# DUF924 domain-containing protein: a minibinder, mutation by mutation

The target is a bacterial DUF924 domain-containing protein, and the binder is an 87-residue minibinder.

Target sequence: MADPVEVLDFWLGEVGPAGWYAGGDELDAEVRQRFAEAWQAALGGGLEHWVEGTVATLAYIVLTDQMPRNMFRGTAEAFASDPLALAAARAALAAGWDMNAPEPERQFFYMPFEHSENAEDQALAVQLMTERLASDPEMALHARAHQAIIARFGRFPSRNDALGRETTPDEAVFLAEGGYGAVVRSLGG

Starting binder: DDDDDEEDDERIRELYWKAFRLLREARKAGAKFVSPEFLEVVAELLRLFEKRIKRKGPNPPGDEFFNYLRRRVLEIVEKEIEARLKQ

Structure prediction before any mutation:
């Protein structure tokens, strides 16, 4: 089973910024092959001891927030460990562990808040992306785009199919008009 | 000074990612040893880590992430040396 160092070596070292948001079948298959067992252990409550210090906590957040989106693209499992990632992110903020990581790697401490369907978490994400990722203003732009969607719908309509949620007529129009991408463009992106 | 530190830190991260990409390529190709390019990247990484230690000391507060990077590079070098000695 993978440990925190293996998670970070892969995500930060082998994948890197060029791959973090690119996606792809080969990457998704490799993440499943290497990290699905560790993810299952986290989901079962077995990896709480990782949430200590900057390095291991960052690894835990990547494993629970980022990797399921690769491993389980298009299904409910992609979001199943989001509450675990969110709790670890809150612990990291309370302890100040996020600030010991440099940009761009620091962003992963804040992604759980950006992924939350809770308005208060969204407001926190915008604040953190603006204040603590100042070297890349596009991070704050994307946080504001996420926030606008939650403010409008109370949830991310793009997740409805994966979660078995019925799409409302207003959400259908939003998705037909370009969804998330259209929001980013309207904010100046 | 501070501007040089930021450039060095960005360079360390760039070279770290490059080193891991080269290592992954060697493993996929079934190579017994890492490439000469990998060795050049690692040599520069070690130089930058030494420069950083001379400026900030061996374990400055808040440097946990860079200590992780340095430790990983040193572990990879050690394993490569061990592999070559067993040849």
């Amino acid at each position: 089973m993978a440990d925190p160092v293996e998670v970070l070596d892969f995500w930060l070292g082998e994948v890197g910024p060029a791959g973090w948001y690119a996606g792809g079948d080969e990457l998704d298959a490799e993440v499943r092959q290497r990290f699905a067992e560790a993810w299952q252990a986290a989901l079962g409550g077995g990896l709480e001891h990782w949430v200590e210090g900057t390095v291991a906590t960052l690894a835990y957040i990547v494993l629970t927030d980022q990797m399921p989106r690769n491993m389980f693209r298009g299904t409910a499992e992609a979001f199943a460990s989001d509450p675990l990632a969110l709790a670890a992110a809150r612990a990291a903020l309370a302890a100040g562990w996020d600030m010991n990581a440099p940009e761009p790697e620091r962003q992963f401490f804040y992604m759980p808040f950006e992924h939350s369907e809770n308005a208060e978490d969204q407001a926190l994400a915008v604040q953190l992306m603006t204040e603590r990722l100042a070297s890349d203003p596009e991070m704050a732009l994307h946080a504001r785009a996420h926030q606008a969607i939650i403010a409008r719908f109370g949830r991310f309509p793009s997740r409805n199919d994966a979660l078995g949620r019925e799409t409302t007529p207003d959400e259908a129009v939003f998705l037909a008009e370009g969804g998330y991408g259209a929001v980013v463009r309207s904010l100046g992106g | 000074d501070d501007d040089d530190d930021e450039e060095d830190d960005e360079r360390i991260r760039e070279l770290y990612w490059k080193a891991f990409r080269l290592l992954r390529e060697a493993r996929k190709a079934g190579a017994k040893f890492v490439s000469p390019e990998f060795l050049e990247v690692v040599a520069e990484l070690l130089r930058l880590f030494e420069k950083r230690i001379k400026r900030k000391g061996p374990n400055p507060p808040g440097d946990e992430f860079f200590n992780y990077l340095r430790r990983r590079v040193l572990e990879i070098v050690e394993k490569e040396i061990e592999a070559r000695l067993k040849q």

Every structure and every outcome below was computed from modelled complexes of the two chains; nothing here was measured.

## Trial 1: E64Y/F65Y/R72N

All three mutations fell on the binder's helix 3. E64 hydrogen-bonded to the target's T54, through both side chain and backbone, and packed against T54 and V55. F65 sat against the target's L12, A101, P102 and E105, while R72 formed a salt bridge with D9.

The triple mutant came with a large predicted loss, so the starting design remained the current lead. The model gave no reliable placement for the new side chains, so their contacts can't be read. One plausible factor is charge: neither Y64 nor N72 carries the charge of the residue it replaced, and N72 could not form a salt bridge with D9. The three effects can't be separated.

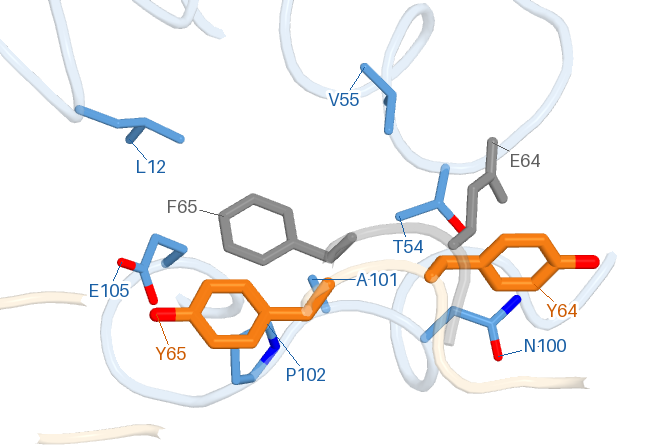
Close-up of E64Y and F65Y laid onto the earlier design's pose, with the old side chains in gray, the new ones in orange and target residues including L12, T54, V55, P102 and E105 in blue. Only one of the repeated predictions is pictured each time, with dashes for its possible hydrogen bonds; the description keeps to bonds found in a majority of the models.

## Trial 2: R24Y

R24, on the binder's helix 1, packed on the target's E14 and formed salt bridges with E14 and E30. The mutation put a neutral aromatic residue in its place.

By the score, R24Y was far inferior to the current lead, which stayed put. No trustworthy pose emerged for Y24. The likely reason is the lost positive charge, since tyrosine can't form salt bridges with two acidic residues.

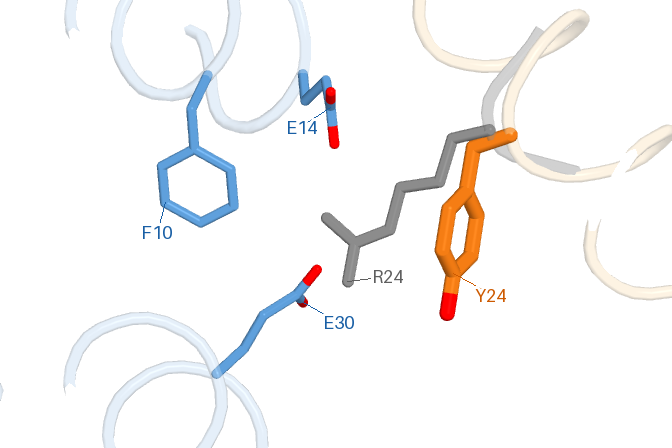
Close-up of R24Y laid onto the earlier design's pose, with the target's F10, E14 and E30 drawn.

## Trial 3: F65N

This trial returned to F65 alone, still packed on the target's L12, A101, P102 and E105. Asparagine is smaller, polar and not aromatic.

The modelled interaction became much weaker, and the current lead was kept. The position of N65 was too uncertain to list contacts. Asparagine probably offers too little greasy surface for a spot lined by L12, A101 and P102.

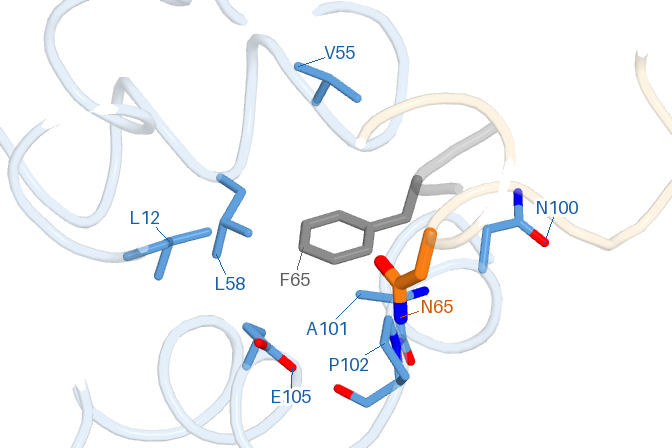
Close-up of F65N laid onto the earlier design's pose, with target residues including L12, V55, A101, P102 and E105 drawn.

## Trial 4: Y16W/W17R/F20G

These three mutations were on the binder's helix 1. Y16 packed on the target's G13, W17 on P17 and P104, and F20 on D9 and G13.

The combination gave a predicted gain of moderate size and became the current lead, so all three mutations carried forward. W16 still packed on G13. R17 kept P17, gave up P104 and formed a salt bridge with the target's E105. G20 was left with only marginal contact to G13 and E14. The new charge pairing at E105 may have helped, but the trial doesn't show which mutation mattered most.

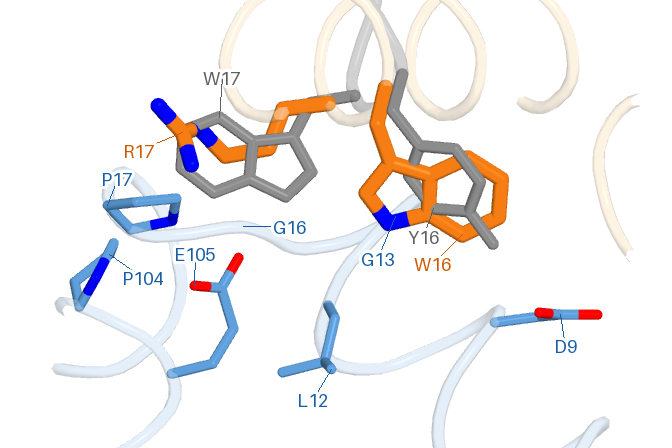
Close-up of Y16W and W17R, with target residues including D9, G13, P17, P104 and E105 drawn.

## Trial 5: R13H/W16T/F65R

In the new lead, the binder's R13 packed on the target's P102 and hydrogen-bonded to the backbone of E103. W16 packed on G13, and F65 held its place against L12, A101, P102 and E105. The mutations shortened one basic residue, removed one aromatic and put a charge where the other aromatic had been.

A large loss was predicted, and the current lead survived. None of the three new residues had a dependable pose. Swapping F65 for a charged side chain is a reasonable suspect, given its nonpolar neighbours, but the other two mutations may have contributed.

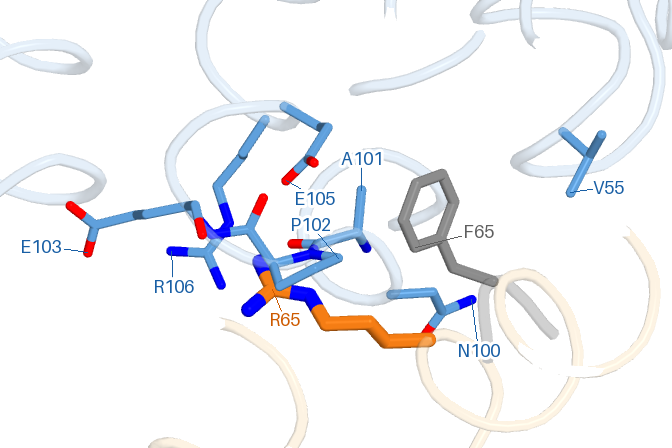
Close-up of F65R laid onto the earlier design's pose, with target residues including V55, A101, P102, E103 and E105 drawn.

## Trial 6: L23R

L23, on the binder's helix 1, made no steady contact with the target. The mutation replaced a greasy side chain with a long, positively charged one.

L23R was far superior by the score, and it joined the current lead. R23 formed a salt bridge with the target's E14. Elsewhere, the binder's R72 now also packed on V5, while F65 lost its contact with A101. As a single mutation, this is a clean comparison, and the added charge opposite E14 is the likely reason.

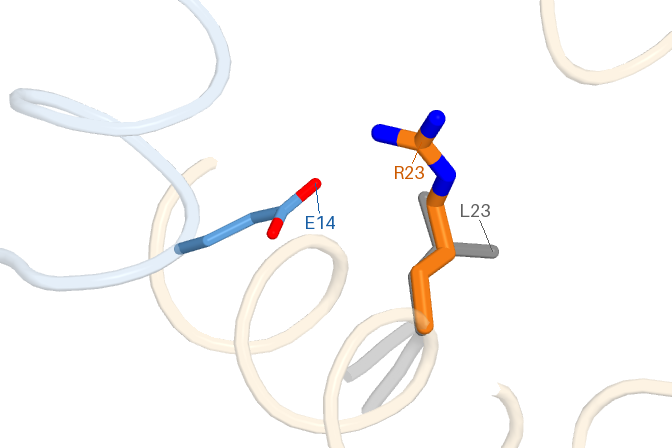
Close-up of L23R, with the target's E14 drawn.

## Trial 7: F65W/Y68F

Both residues were on the binder's helix 3. F65 now packed on the target's L12, P102 and E105. Y68 packed on V5, L8 and V55 and hydrogen-bonded to D9, both side chain and backbone.

The pair was predicted to bind about as well as the current lead, which therefore stayed unchanged. W65 spread over many more residues: L8, L12, T54, V55, L58, A101, P102 and E105. F68 kept its packing but lost both hydrogen bonds, as expected without a hydroxyl group. W16 picked up a hydrogen bond to D9, and R23 a salt bridge to it. Gains and losses may have cancelled out, though the trial can't prove it.

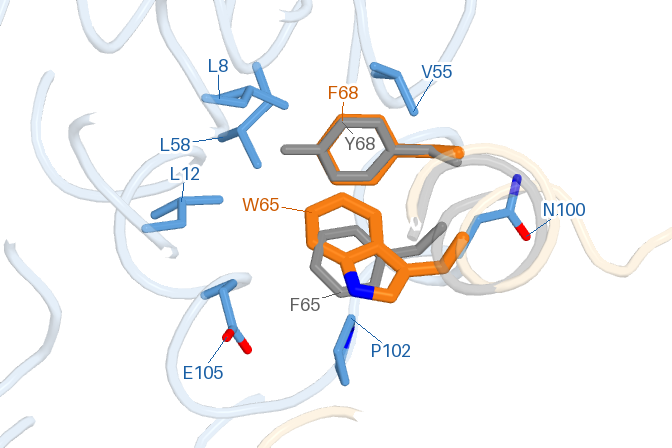
Close-up of F65W and Y68F, with target residues including L8, L12, V55, P102 and E105 drawn.

## Trial 8: R13L/L46K

The binder's R13 packed on the target's P102, hydrogen-bonded to the backbone of E103 and formed a salt bridge with E105. L46, on helix 2, had no steady contact with the target.

The double mutant was expected to help, with a plain gain, and became the current lead with both mutations. L13 kept only the packing on P102, and K46 still made no steady contact. E64 also gained packing on G53. The contacts don't explain the improvement, because the polar links lost at position 13 would suggest the opposite. Nor can the gain be assigned to either mutation.

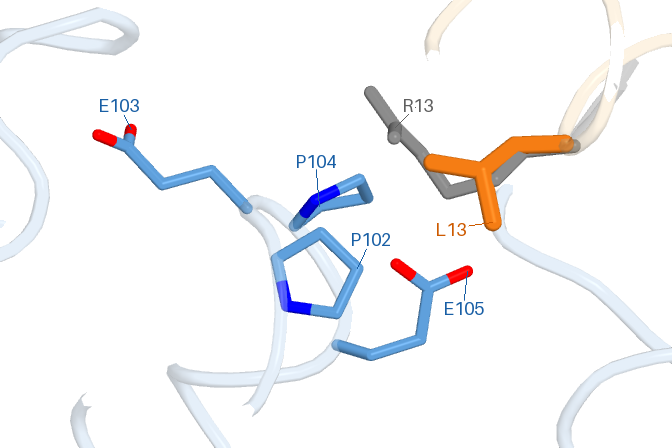
Close-up of R13L, with the target's P102, E103, P104 and E105 drawn.

## Trial 9: L13M/R23L

L13 packed on the target's P102, and R23 held its salt bridge with E14. The first mutation exchanged one nonpolar side chain for another; the second restored the starting leucine.

The prediction was much weaker binding, so the current lead stood. M13 still packed on P102, but L23 had no steady contact. The binder's F66 also lost P102. Losing the charge opposite E14 is the likelier cause, in line with the gain from L23R, although L13M was not tested separately.

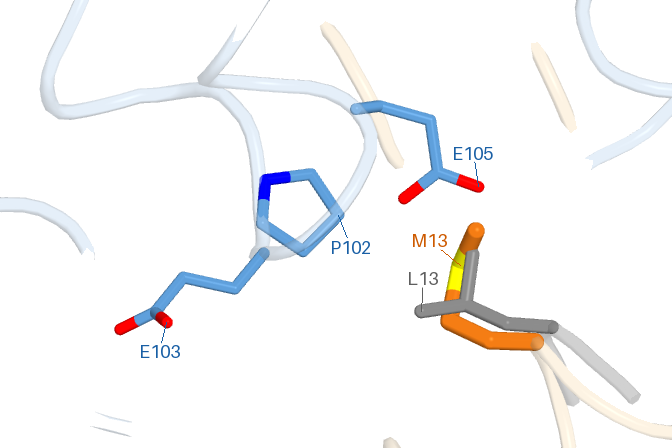
Close-up of L13M, with the target's P102, E103 and E105 drawn.

## Trial 10: E10K

E10 sat on the binder's helix 1 without steady contact with the target. The mutation reversed its charge.

Essentially nothing changed in the prediction, and the current lead was retained. K10 made no steady contact either, which fits a position too remote to matter much.

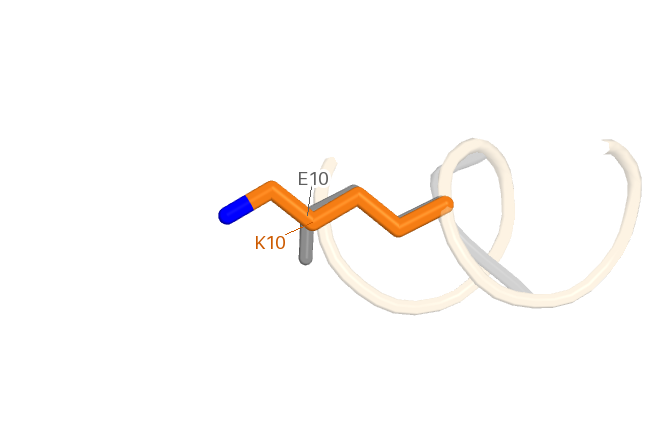
Close-up of E10K, where no target residue is close enough to be drawn.

## Trial 11: F65I

F65 was tested alone again, packed on the target's L12, P102 and E105. Isoleucine is also nonpolar, but smaller and without an aromatic ring.

F65I was inferior by the score, a plain loss, and the current lead held. I65 packed on T54, A101 and P102, no longer reaching L12 or E105. Neighbouring E64 lost its contacts with G53 and V55. A greasy side chain alone seems insufficient here; the size or flatness of the aromatic ring probably matters.

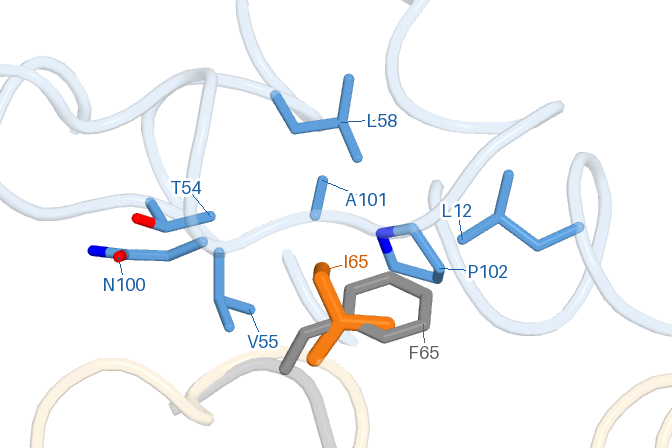
Close-up of F65I, with target residues including L12, T54, V55, A101 and P102 drawn.

## Trial 12: R27M/F65Y

R27, on the binder's helix 1, formed salt bridges with the target's E14 and E30, despite lying near the like-charged R34. F65 packed on L12, P102 and E105.

The pair was expected to hurt badly, and the current lead was not replaced. M27 retained only a slight touch on E30. Y65 kept all of F65's packing and added a hydrogen bond to E105. The missing charge at position 27 is therefore the more visible loss, but F65Y can't be cleared.

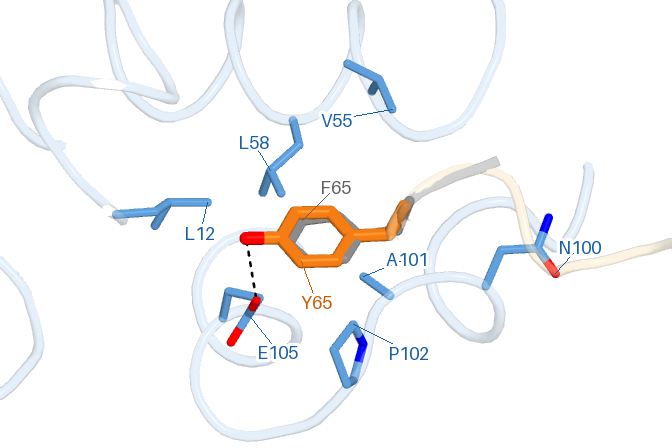
Close-up of F65Y, with target residues including L12, V55, A101, P102 and E105 drawn.

## Trial 13: D4E/V34S/F65I

D4 on the binder's helix 1 and V34 in a loop had no steady target contacts. F65 again packed on the target's L12, P102 and E105.

The modelled interaction was far weaker, leaving the current lead in place. E4 and S34 stayed clear of the target, while I65 again packed on T54, A101 and P102. R23 also lost its salt bridge with E14. The poorer fit of isoleucine likely contributed, but the contacts don't show why this loss exceeded that of F65I alone.

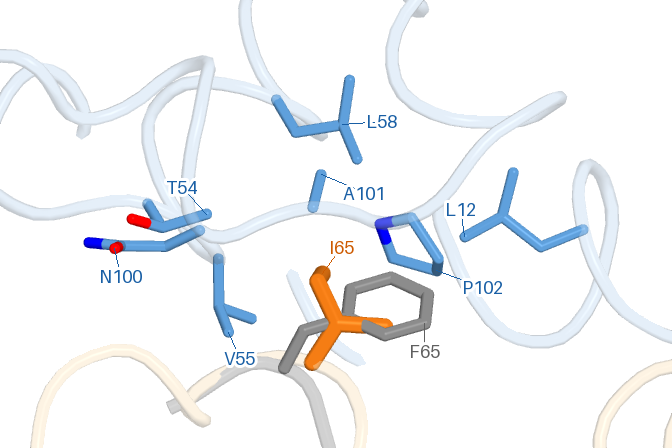
Close-up of F65I in this triple mutant, with target residues including L12, T54, V55, A101 and P102 drawn.

## Trial 14: R21K/R72L

R21, on the binder's helix 1, only grazed the target's G13 and E14. R72, on helix 3, packed on V5 and D9 and formed a salt bridge with D9.

A large predicted loss followed, with no change to the current lead. K21 remained peripheral. L72 still packed on D9 but could not form the salt bridge, and Y68 lost its side-chain hydrogen bond to D9. R23 gained a salt bridge there, evidently without making up the difference. The lost charge at position 72 is the likely main reason, though R21K was not isolated.

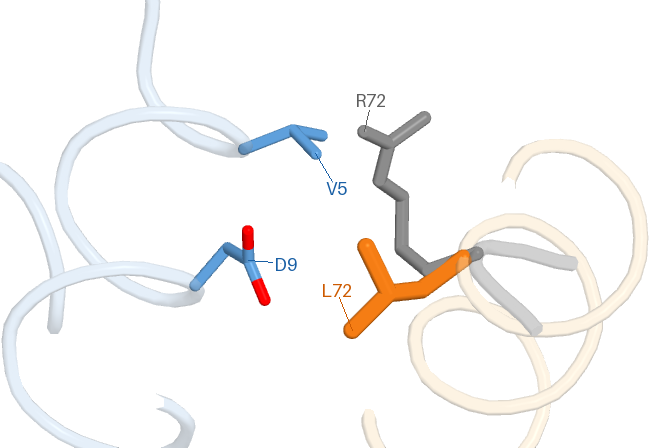
Close-up of R72L, with the target's V5 and D9 drawn.

## Trial 15: K32E/V41T/E50K

K32 lay in a binder loop, with V41 and E50 on helix 2. None had steady contact with the target.

The score barely distinguished this variant from the current lead, which was kept. The new residues made no steady contacts either, so a near-neutral result is unsurprising.

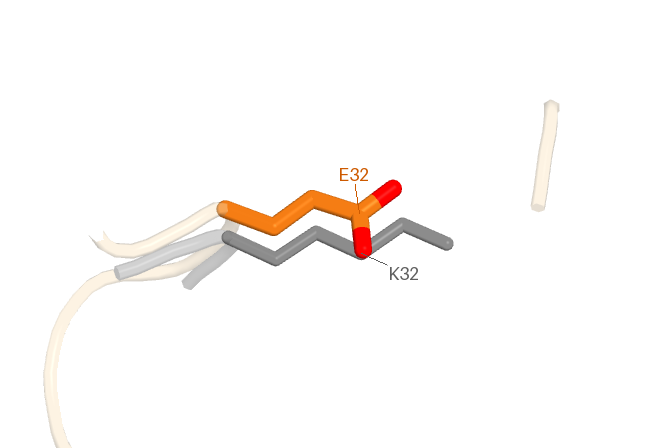
Close-up of K32E, where no target residue is close enough to be drawn.

## The final design

The best design was the lead established in trial 8. It carries Y16W/W17R/F20G, L23R and R13L/L46K, and is predicted to be far superior to the start.

Final binder: DDDDDEEDDERILELWRKAGRLRREARKAGAKFVSPEFLEVVAELKRLFEKRIKRKGPNPPGDEFFNYLRRRVLEIVEKEIEARLKQ

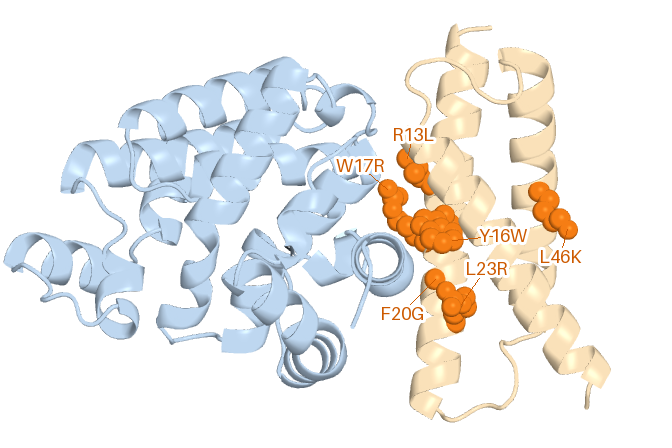
The whole final complex, with the target in pale blue, the binder in pale orange and the side chains that differ from the start as orange spheres.

## What this target wants from a binder

The predictions favor positive charge on the binder's helix 1, facing the target's acidic E14 and E30. Arginine at 23 has the clearest support, and R24 lost heavily when replaced by tyrosine. R27 probably belongs to the same group, but was only tested alongside F65Y. R17 pairs with E105, although its benefit can't be separated from Y16W and F20G.

On helix 3, position 65 favors a large aromatic residue against L12 and P102. Asparagine and isoleucine each lost on their own, and arginine lost in combination. Tryptophan held level alongside Y68F; tyrosine appeared only in losing combinations, so its own effect is unclear. R72 seems valuable for its charge opposite D9, since both variants lacking it did badly, though always with other mutations. E64 bonds to T54, but its importance was never isolated.

Position 13 can be leucine, packed on P102, without its former polar links. What to avoid is removing the arginines that face E14, E30 and D9, or placing a small, polar or charged side chain at 65. Changes far from the interface, such as E10K, offered little in these predictions.